A glutamine on one of the target's helices sits among the CDR2 residues of a nanobody, hydrogen-bonded to its threonines. Nearby lie nonpolar and aromatic side chains, along with a glutamate and a lysine. The target is a Porphyromonas macacae protein annotated as "Zn-ribbon-containing, possibly RNA-binding protein and truncated derivatives", and the sequence may be one domain of it.

Target: MRRAEPQRLGDVLDEWLTNEPELHERLMEAKLLQILPTALGPFEKFIAKKYVRDGILYLRMHSAAARQQLMTIREELRQKLNEQVGVELLRDIDIR

Starting nanobody: EVQLVESGGGLVQAGGSLRLSCVASGITSSMLLMAWYRQPPGNERDWVATIARGTTLYADSVKGRFTVSRDNAKNTLYLQMNSLEPEDTATYYCWDLMTMIWGQGTLVTVSS

In silico complex, binder last:
């Protein structure tokens, strides 16, 4: 007598991701960091450090002039990044 | 549908000047942040300048010689290039942050 067929592994993983909001958030943060070099364009070369924590993208920059310019478009950049990730991941961008 | 079209490139002697234009067509409510890049023959695309709202930023290699400006009524970004050097020879591209779209490029050749 054979046992019942097991659930597909993919279905179990999908259910876990749906029921694991912290894991889903970590995956979206990774996605954001993957797209970030393209989205930053000319500013990418001025970034010393970048990371996401508690819904905030932290950018530490080598150039005060580049930092000042990026600050003028901070909100628009936040909206664009969230759109590209597909969820409202970022509530703010902290540029230093 | 958004397009960026560069123009104004050509052949110029060292010490000369050129003005490049980048016309943005399609629906953009503002040209929030635009940039000029250049690609020298056989090399990677290099950043030249950005303009965002009321600020401009230039690569060290072009400071004092190049000026970016824009005319929002015409959806046009300009690059005024003065005191051109043979090292400025490249295909020049404009880039738009909001759409992440590149133009087709316009060739600038600076001869000695």
């Amino acid at each position: 007598m054979r046992r019942a067929e097991p659930q597909r592994l993919g279905d179990v993983l999908d259910e876990w991701l749906t029921n694991e909001p912290e894991l889903h958030e970590r995956l979206m943060e990774a996605k954001l960091l993957q797209i970030l070099p393209t989205a930053l364009g000319p500013f990418e070369k001025f970034i010393a450090k970048k990371y996401v924590r508690d819904g905030i993208l932290y950018l530490r920059m080598h150039s005060a002039a580049a930092r000042q310019q990026l600050m003028t478009i901070r909100e628009e950049l936040r909206q664009k990044l969230n759109e590209q990730v597909g969820v409202e991941l970022l509530r703010d961008i902290d540029i230093r | 549908e958004v397009q960026l079209v560069e123009s104004g490139g050509g052949l110029v002697q060292a010490g000369g000047s050129l003005r490049l234009s980048c016309v943005a067509s399609g629906i953009t409510s503002s040209m929030l942040l635009m940039a000029w890049y250049r690609q020298p023959p056989g090399n990677e695309r290099d950043w030249v300048a950005t303009i965002a709202r009321g600020t401009t930023l230039y690569a060290d290699s072009v400071k004092g010689r190049f000026t970016v400006s824009r005319d929002n009524a015409k959806n046009t970004l300009y690059l005024q290039m003065n005191s051109l050097e043979p090292e400025d020879t490249a295909t020049y591209y404009c880039w738009d942050l909001m759409t992440m779209i590149w133009g087709q490029g316009t060739l600038v050749t600076v001869s000695s």

All structures and binding outcomes here come from computation rather than measurement. Residues are numbered sequentially along each chain, not by an antibody scheme. Mutations are always in the binder, and each mutant is compared with the reference, the best design so far.

Problem: Is p.Leu32Val/p.Leu33Pro/p.Arg53Lys predicted to harm or help the complex?

Solution: To harm it. In the reference, CDR1 Leu32 rests on target Ile73 and Glu76, and Leu33 on target Phe43 and Ile73. CDR2 Arg53 hydrogen-bonds to the backbone of target Thr72 and forms a salt bridge with target Glu76. The mutant cannot be placed reliably, so which change matters is unclear.

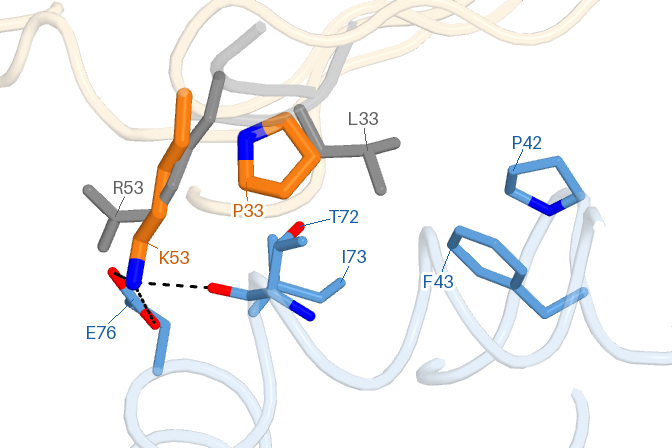
Binder p.Arg53Lys and p.Leu33Pro, with old side chains gray, new ones orange, and target residues including Phe43, Ile73 and Glu76 blue. In every panel, a dashed line is a polar contact in that particular model; a bond that most other predictions lack is treated as absent in the text.

Problem: Is p.Leu33Pro/p.Met100Gln neutral for predicted binding?

Solution: No, it is strongly detrimental. Besides changing binder Leu33, it puts a polar amide where CDR3 Met100 lies against target Thr38, Ala39 and Lys80. No dependable pose emerges to explain the drop.

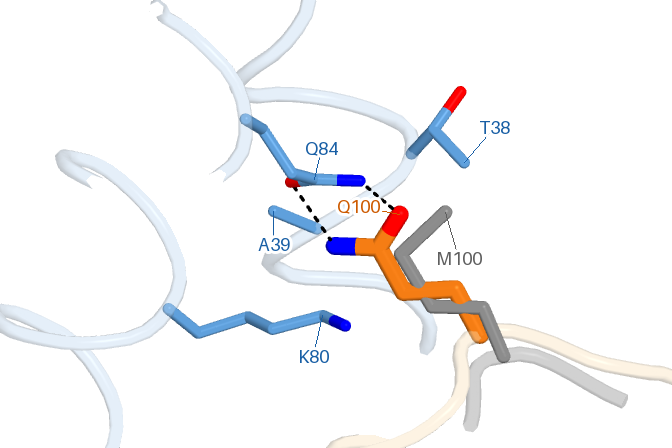
Binder p.Met100Gln with target Thr38, Ala39, Lys80 and Gln84.

Problem: Is the effect of p.Arg53Gln/p.Leu97Met on computed affinity positive, negative or null?

Solution: Roughly null. Binder Gln53 loses the arginine's contacts. In CDR3, where Leu97 only grazes the surface, Met97 reaches target Leu40, Phe43, Leu70, Ile73 and Leu77. Gains and losses may cancel, and neither mutation is kept.

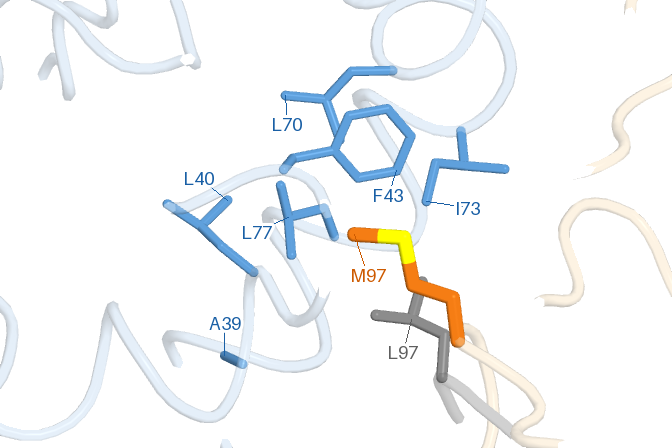
Binder p.Leu97Met with target Leu40, Phe43, Ile73 and Leu77.

Problem: Imagine the reference with p.Ala35Tyr/p.Ala52Asn/p.Arg53His. How does its predicted affinity compare?

Solution: It is much lower. Binder Ala35 brushes target Pro42, and binder Ala52 sits against target Gln69. Larger side chains may crowd these spots while the arginine's salt bridge goes, but the mutant's placement is uncertain.

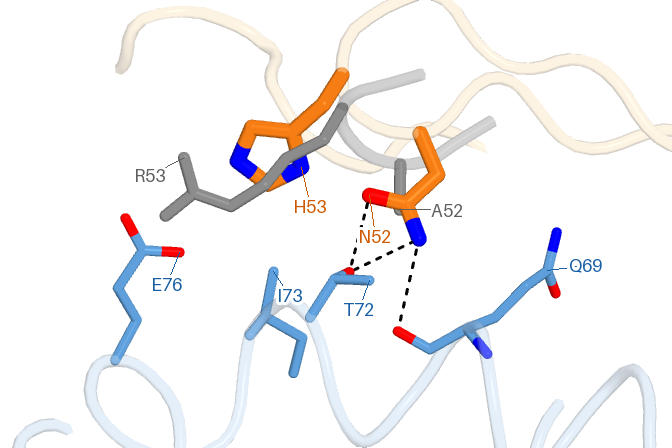
Binder p.Ala52Asn and p.Arg53His with target Gln69, Thr72 and Glu76.

Problem: Is p.Ser29Thr/p.Thr55Asn harmful or helpful to the modelled complex?

Solution: Harmful. Binder Ser29 has no lasting contact, whereas CDR2 Thr55 hydrogen-bonds to target Gln69 through both backbone and side chain. Disturbing those bonds is the likelier cause, though there is no reliable structure to confirm it.

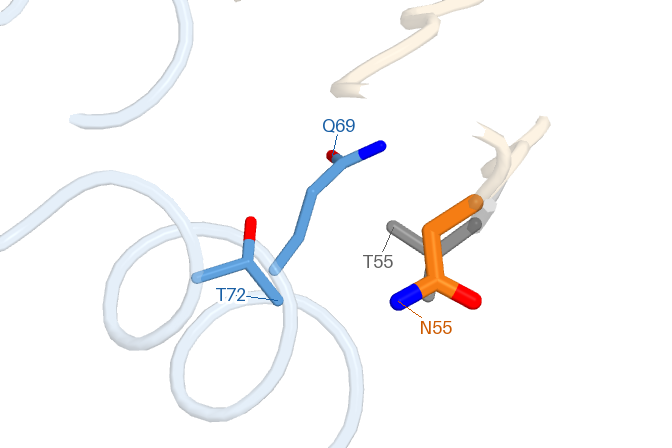
Binder p.Thr55Asn with target Gln69 and Thr72.

Problem: Is p.Leu33Val/p.Arg53Asn/p.Leu57Pro neutral as far as computed binding goes?

Solution: No, it is very detrimental. Binder positions 33 and 53 both shorten, and proline replaces the CDR2 leucine covering target Ala65 and Ala66. Proline restricts the backbone and could distort this segment, but the new contacts cannot be resolved.

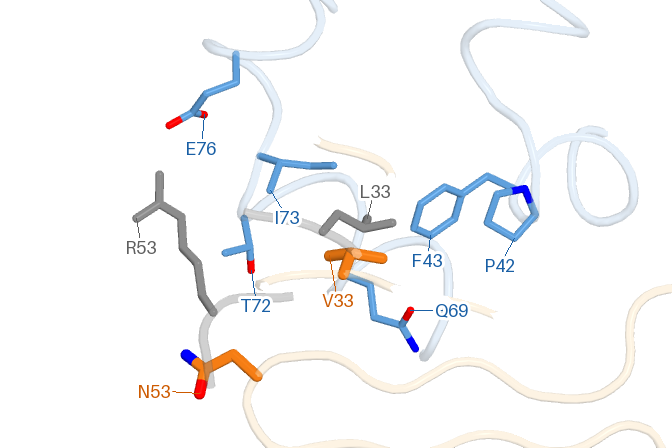
Binder p.Arg53Asn and p.Leu33Val with target Phe43, Thr72, Ile73 and Glu76.

Problem: Does p.Met98Trp/p.Met100Gln have a positive, negative or null effect on predicted affinity?

Solution: Positive, and this mutant becomes the reference. CDR3 Met98 only skims target Glu76 and Lys80, whereas Trp98 lies against both and hydrogen-bonds to the lysine through its own backbone. A broad ring plausibly suits the carbon stems of these charged residues. Binder Gln100 trades methionine's packing for a hydrogen bond to target Gln84, and framework Tyr37 leaves target Pro42. Neither mutation can be credited alone.

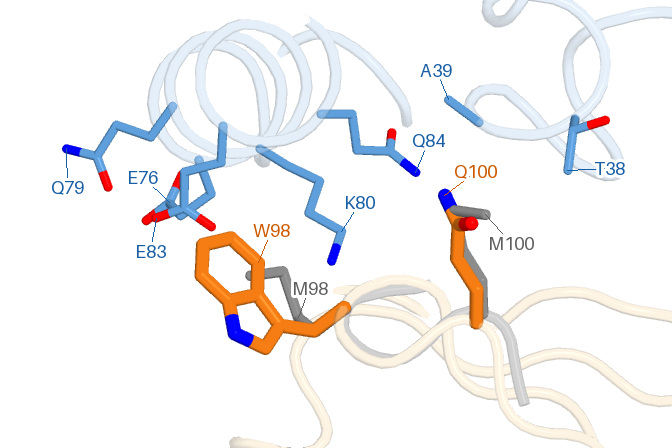
Binder p.Met100Gln and p.Met98Trp with target Glu76, Lys80 and Gln84.

Problem: Suppose a binder differs from this reference only by p.Leu33Phe/p.Leu57Gly. What affinity is expected?

Solution: A far lower one. Glycine removes the side chain with which binder Leu57 now covers target Phe46, Ala65 and Ala66, while binder Phe33 may be too bulky beside target Phe43 and Ile73. With no settled pose, both explanations are tentative.

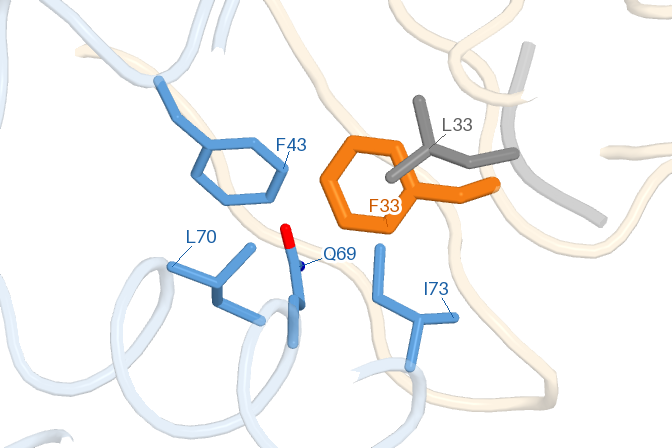
Binder p.Leu33Phe with target Phe43, Gln69, Leu70 and Ile73.

Problem: Is p.Thr50Val/p.Ala52Phe expected to harm or help the complex?

Solution: To harm it greatly. CDR2 Thr50 touches target Pro42 and Gln69, with its backbone hydrogen-bonded to the glutamine. Valine keeps the shape but drops the hydroxyl, and a ring replacing binder Ala52 may crowd the same glutamine. The mutant finds no convincing fit.

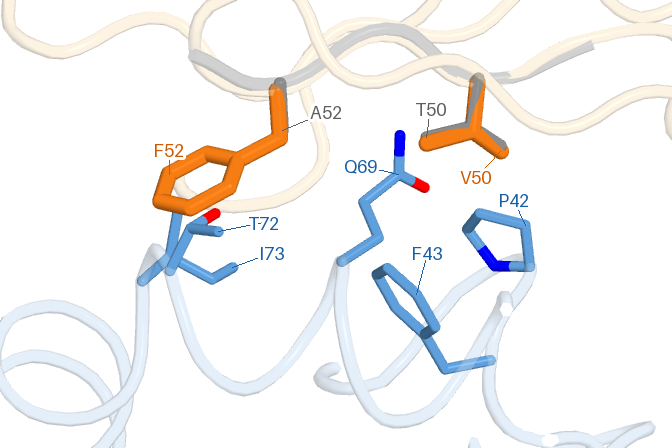
Binder p.Ala52Phe and p.Thr50Val, laid onto the reference pose, with target Pro42, Gln69 and Thr72.

Problem: Is p.Leu33Pro/p.Leu97Met a neutral change for modelled binding?

Solution: No, it is beneficial, and both mutations are carried forward. Binder Pro33 keeps contact with target Ile73 but gives up target Phe43. Binder Met97 turns leucine's marginal contact into packing against target Leu40, Phe43 and Ile73. The earlier Pro33 mutants lack Met97 and fare poorly, so the flexible methionine may fill space that proline vacates, although other residues differ too.

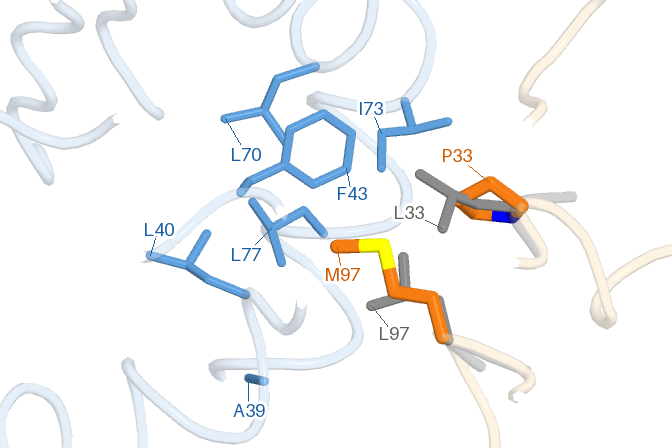
Binder p.Leu97Met and p.Leu33Pro with target Leu40, Phe43 and Ile73.

Problem: Is the computed effect of p.Pro33Glu/p.Ala52Thr on affinity positive, negative or null?

Solution: About null, so the reference stands. Binder Glu33 still touches target Ile73. Binder Thr52 adds a hydrogen bond to target Gln69 and contact with target Ile73, while binder Arg53 stops leaning on target Thr72. An extra hydrogen bond need not bring a net gain.

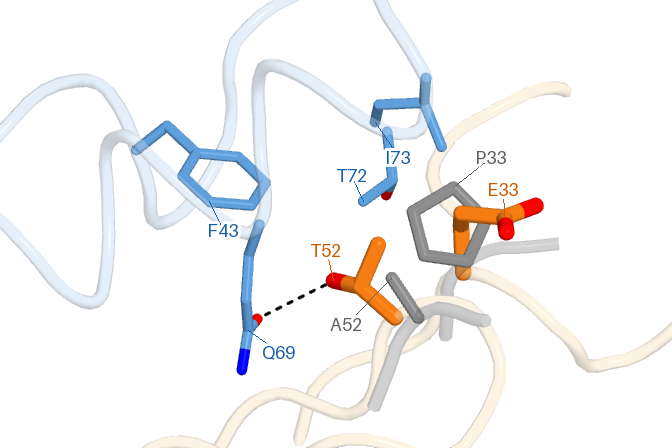
Binder p.Ala52Thr and p.Pro33Glu with target Gln69, Thr72 and Ile73.

Problem: Picture the reference carrying p.Pro33Phe/p.Leu57Ile. How does its modelled affinity compare?

Solution: It is lower. Binder Phe33 reaches target Pro42 and Phe43 as well as Ile73, but binder Met97 loses target Leu40 and Phe43, suggesting competition for one patch. Binder Ile57 also exchanges target Phe46 for Gln69.

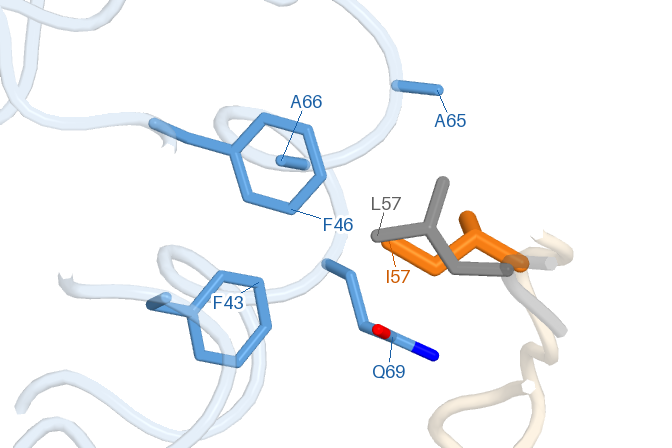
Binder p.Leu57Ile with target Phe46, Ala65, Ala66 and Gln69.

Problem: Is p.Ala52Gly/p.Arg53Ser/p.Leu57Ile harmful or helpful to the predicted complex?

Solution: Very harmful. CDR2 loses the methyl group against target Gln69 and the arginine spanning target Thr72, Ile73 and Glu76, while its leucine changes shape. The loop may become too loose and sparse, though no clear binding mode is available to check.

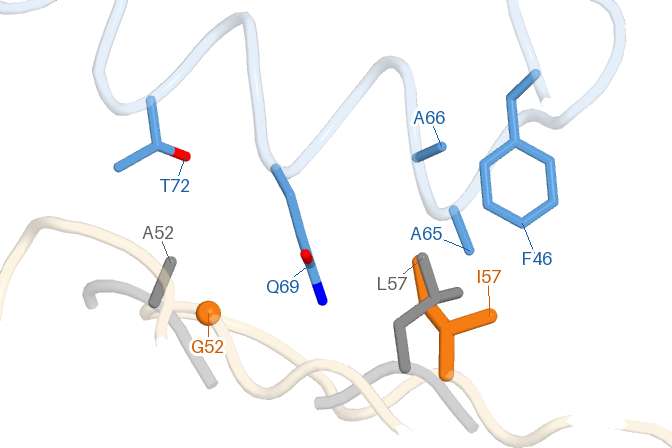
Binder p.Leu57Ile and p.Ala52Gly with target Phe46, Ala66 and Gln69.

Problem: Is p.Leu32Val/p.Arg53Gln/p.Thr99Asn neutral for predicted binding?

Solution: No, it is beneficial, and the mutant becomes the reference. Binder positions 32 and 99 make no consistent contact just before or after this change. Binder Gln53 still rests on target Thr72 but lacks the arginine's hydrogen bond and salt bridge. Binder Trp98 gains target Leu77 while losing its hydrogen bond to target Lys80. These contacts do not readily explain the improvement.

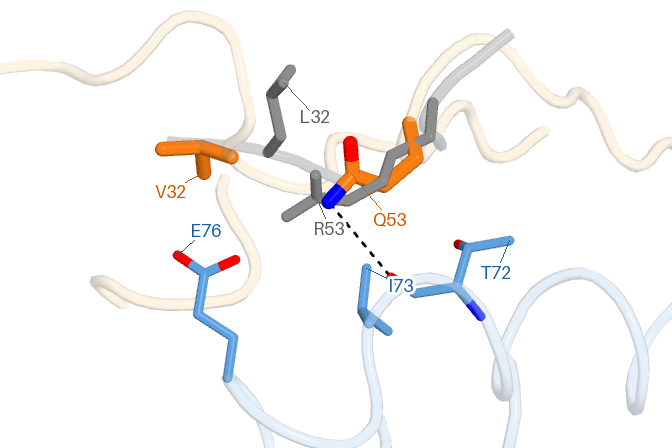
Binder p.Arg53Gln and p.Leu32Val with target Thr72, Ile73 and Glu76.

Problem: Is the effect of p.Thr50Glu/p.Thr56Arg on expected affinity positive, negative or null?

Solution: Strongly negative. Binder Thr56 hardly meets target Gln69, but binder Thr50 fits against target Pro42 and Gln69, where a longer, charged side chain may be hard to bury. The mutant's own pose is uncertain.

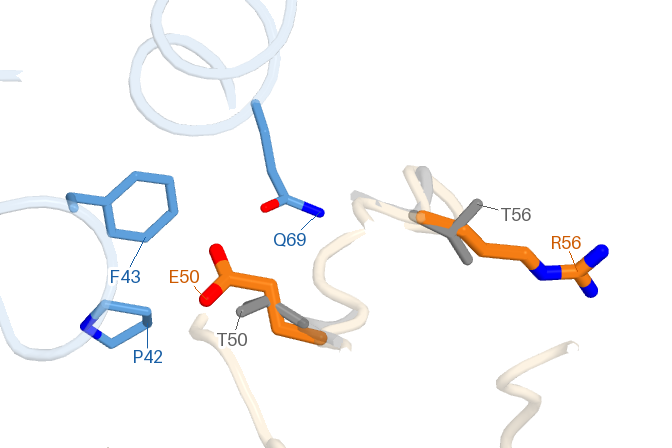
Binder p.Thr50Glu and p.Thr56Arg, laid onto the reference pose, with target Pro42, Phe43 and Gln69.

Problem: Imagine changing the reference only by p.Ala52Tyr/p.Trp98Val. Where does predicted affinity end up?

Solution: Much lower. Valine is probably too small to replace binder Trp98 across target Ile73, Glu76, Leu77 and Lys80, and tyrosine again brings a ring beside target Gln69. Either could account for the lack of a credible fit.

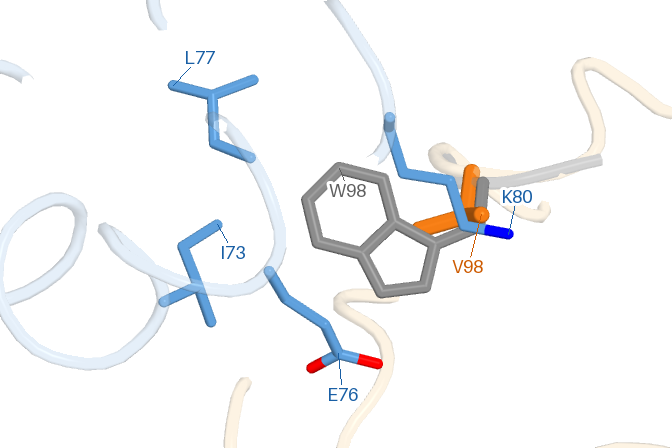
Binder p.Trp98Val, laid onto the reference pose, with target Ile73, Glu76, Leu77 and Lys80.

Problem: Does p.Thr50Val/p.Trp98Phe harm or help the computed complex?

Solution: It harms it badly. Both mutations look conservative, one removing a hydroxyl near target Gln69 and the other shrinking the ring over target Glu76 and Lys80. Together they leave no trustworthy pose, and their effects cannot be separated.

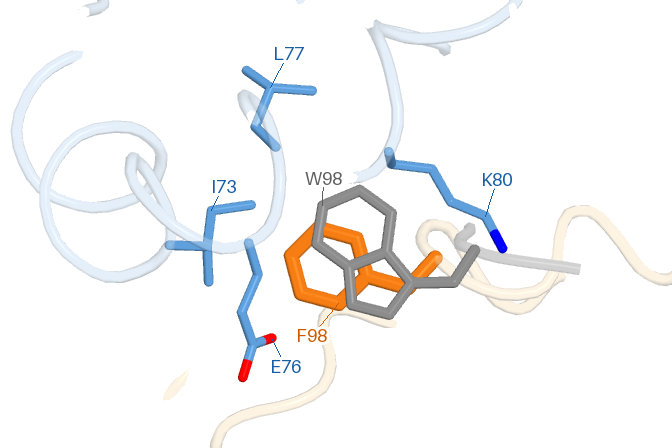
Binder p.Trp98Phe with target Ile73, Glu76, Leu77 and Lys80.

Problem: Is p.Leu57Phe/p.Trp95Pro neutral as far as modelled binding goes?

Solution: No, it is highly detrimental. CDR3 Trp95 covers target Gly41 and Pro42, a surface suited to a flat ring. Proline removes that cover, and binder Phe57 may crowd target Phe46, though the mutant's position is unresolved.

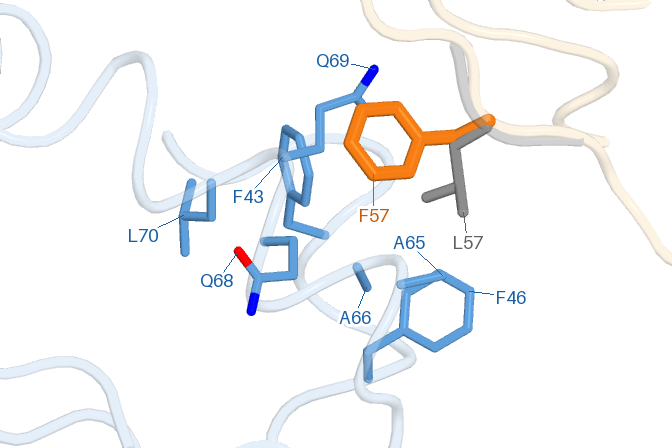
Binder p.Leu57Phe, laid onto the reference pose, with target Phe46, Ala65 and Ala66.

Problem: Does p.Thr50Tyr/p.Trp98Leu have a positive, negative or null effect on predicted affinity?

Solution: A large negative one. Tyrosine probably overfills the space by target Pro42 and Gln69, while leucine offers less surface than tryptophan to the target helix from Ile73 to Lys80. No firm pose tests either idea.

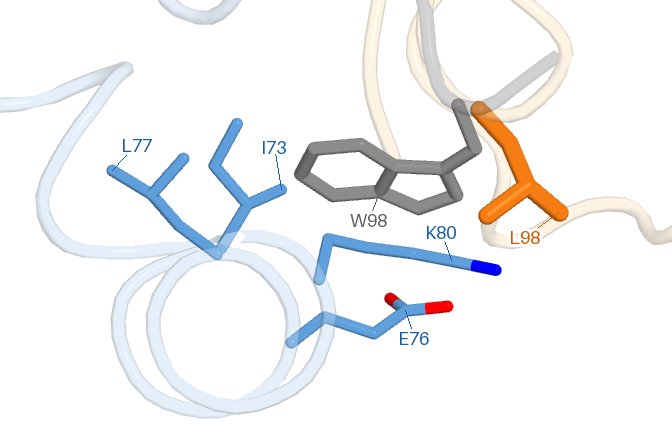
Binder p.Trp98Leu, laid onto the reference pose, with target Ile73, Glu76, Leu77 and Lys80.

The best design overall carries p.Leu32Val/p.Leu33Pro/p.Arg53Gln/p.Leu97Met/p.Met98Trp/p.Thr99Asn/p.Met100Gln. It is predicted to bind far better than the starting nanobody, with moderate confidence in the modelled interface.

Final nanobody: EVQLVESGGGLVQAGGSLRLSCVASGITSSMVPMAWYRQPPGNERDWVATIAQGTTLYADSVKGRFTVSRDNAKNTLYLQMNSLEPEDTATYYCWDMWNQIWGQGTLVTVSS

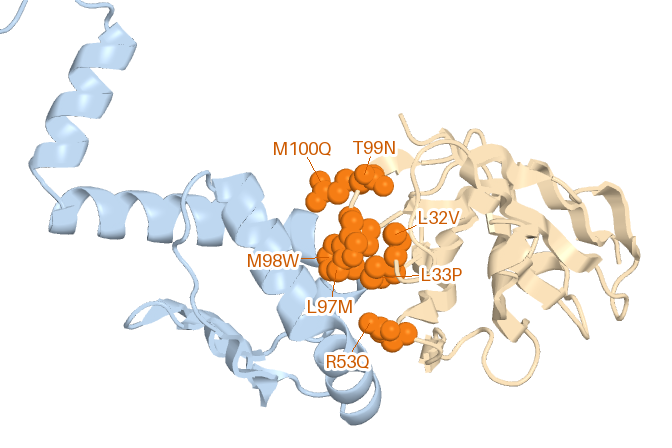
The final complex, with the target pale blue, the binder pale orange and side chains that differ from the start as orange spheres.

The predictions favor a binder that surrounds target Gln69 with compact side chains: threonines at 50 and 55, and alanine or possibly threonine at 52. On the nonpolar surface, they favor binder Trp47 and Trp95 around target Pro42, and binder Leu57 over target Phe46, Ala65 and Ala66. They also favor a flexible binder Met97, paired with Pro33, reaching target Leu40, Phe43 and Ile73, and a broad binder Trp98 along the target helix from Ile73 to Lys80. Glutamine serves at binder position 53, so a salt bridge to target Glu76 appears dispensable.

What to avoid is less certain, because every mutant combines changes. The predictions disfavor binders with aromatic rings at 33 or 52, and those that replace Thr50, Thr55, Leu57, Trp95 or Trp98.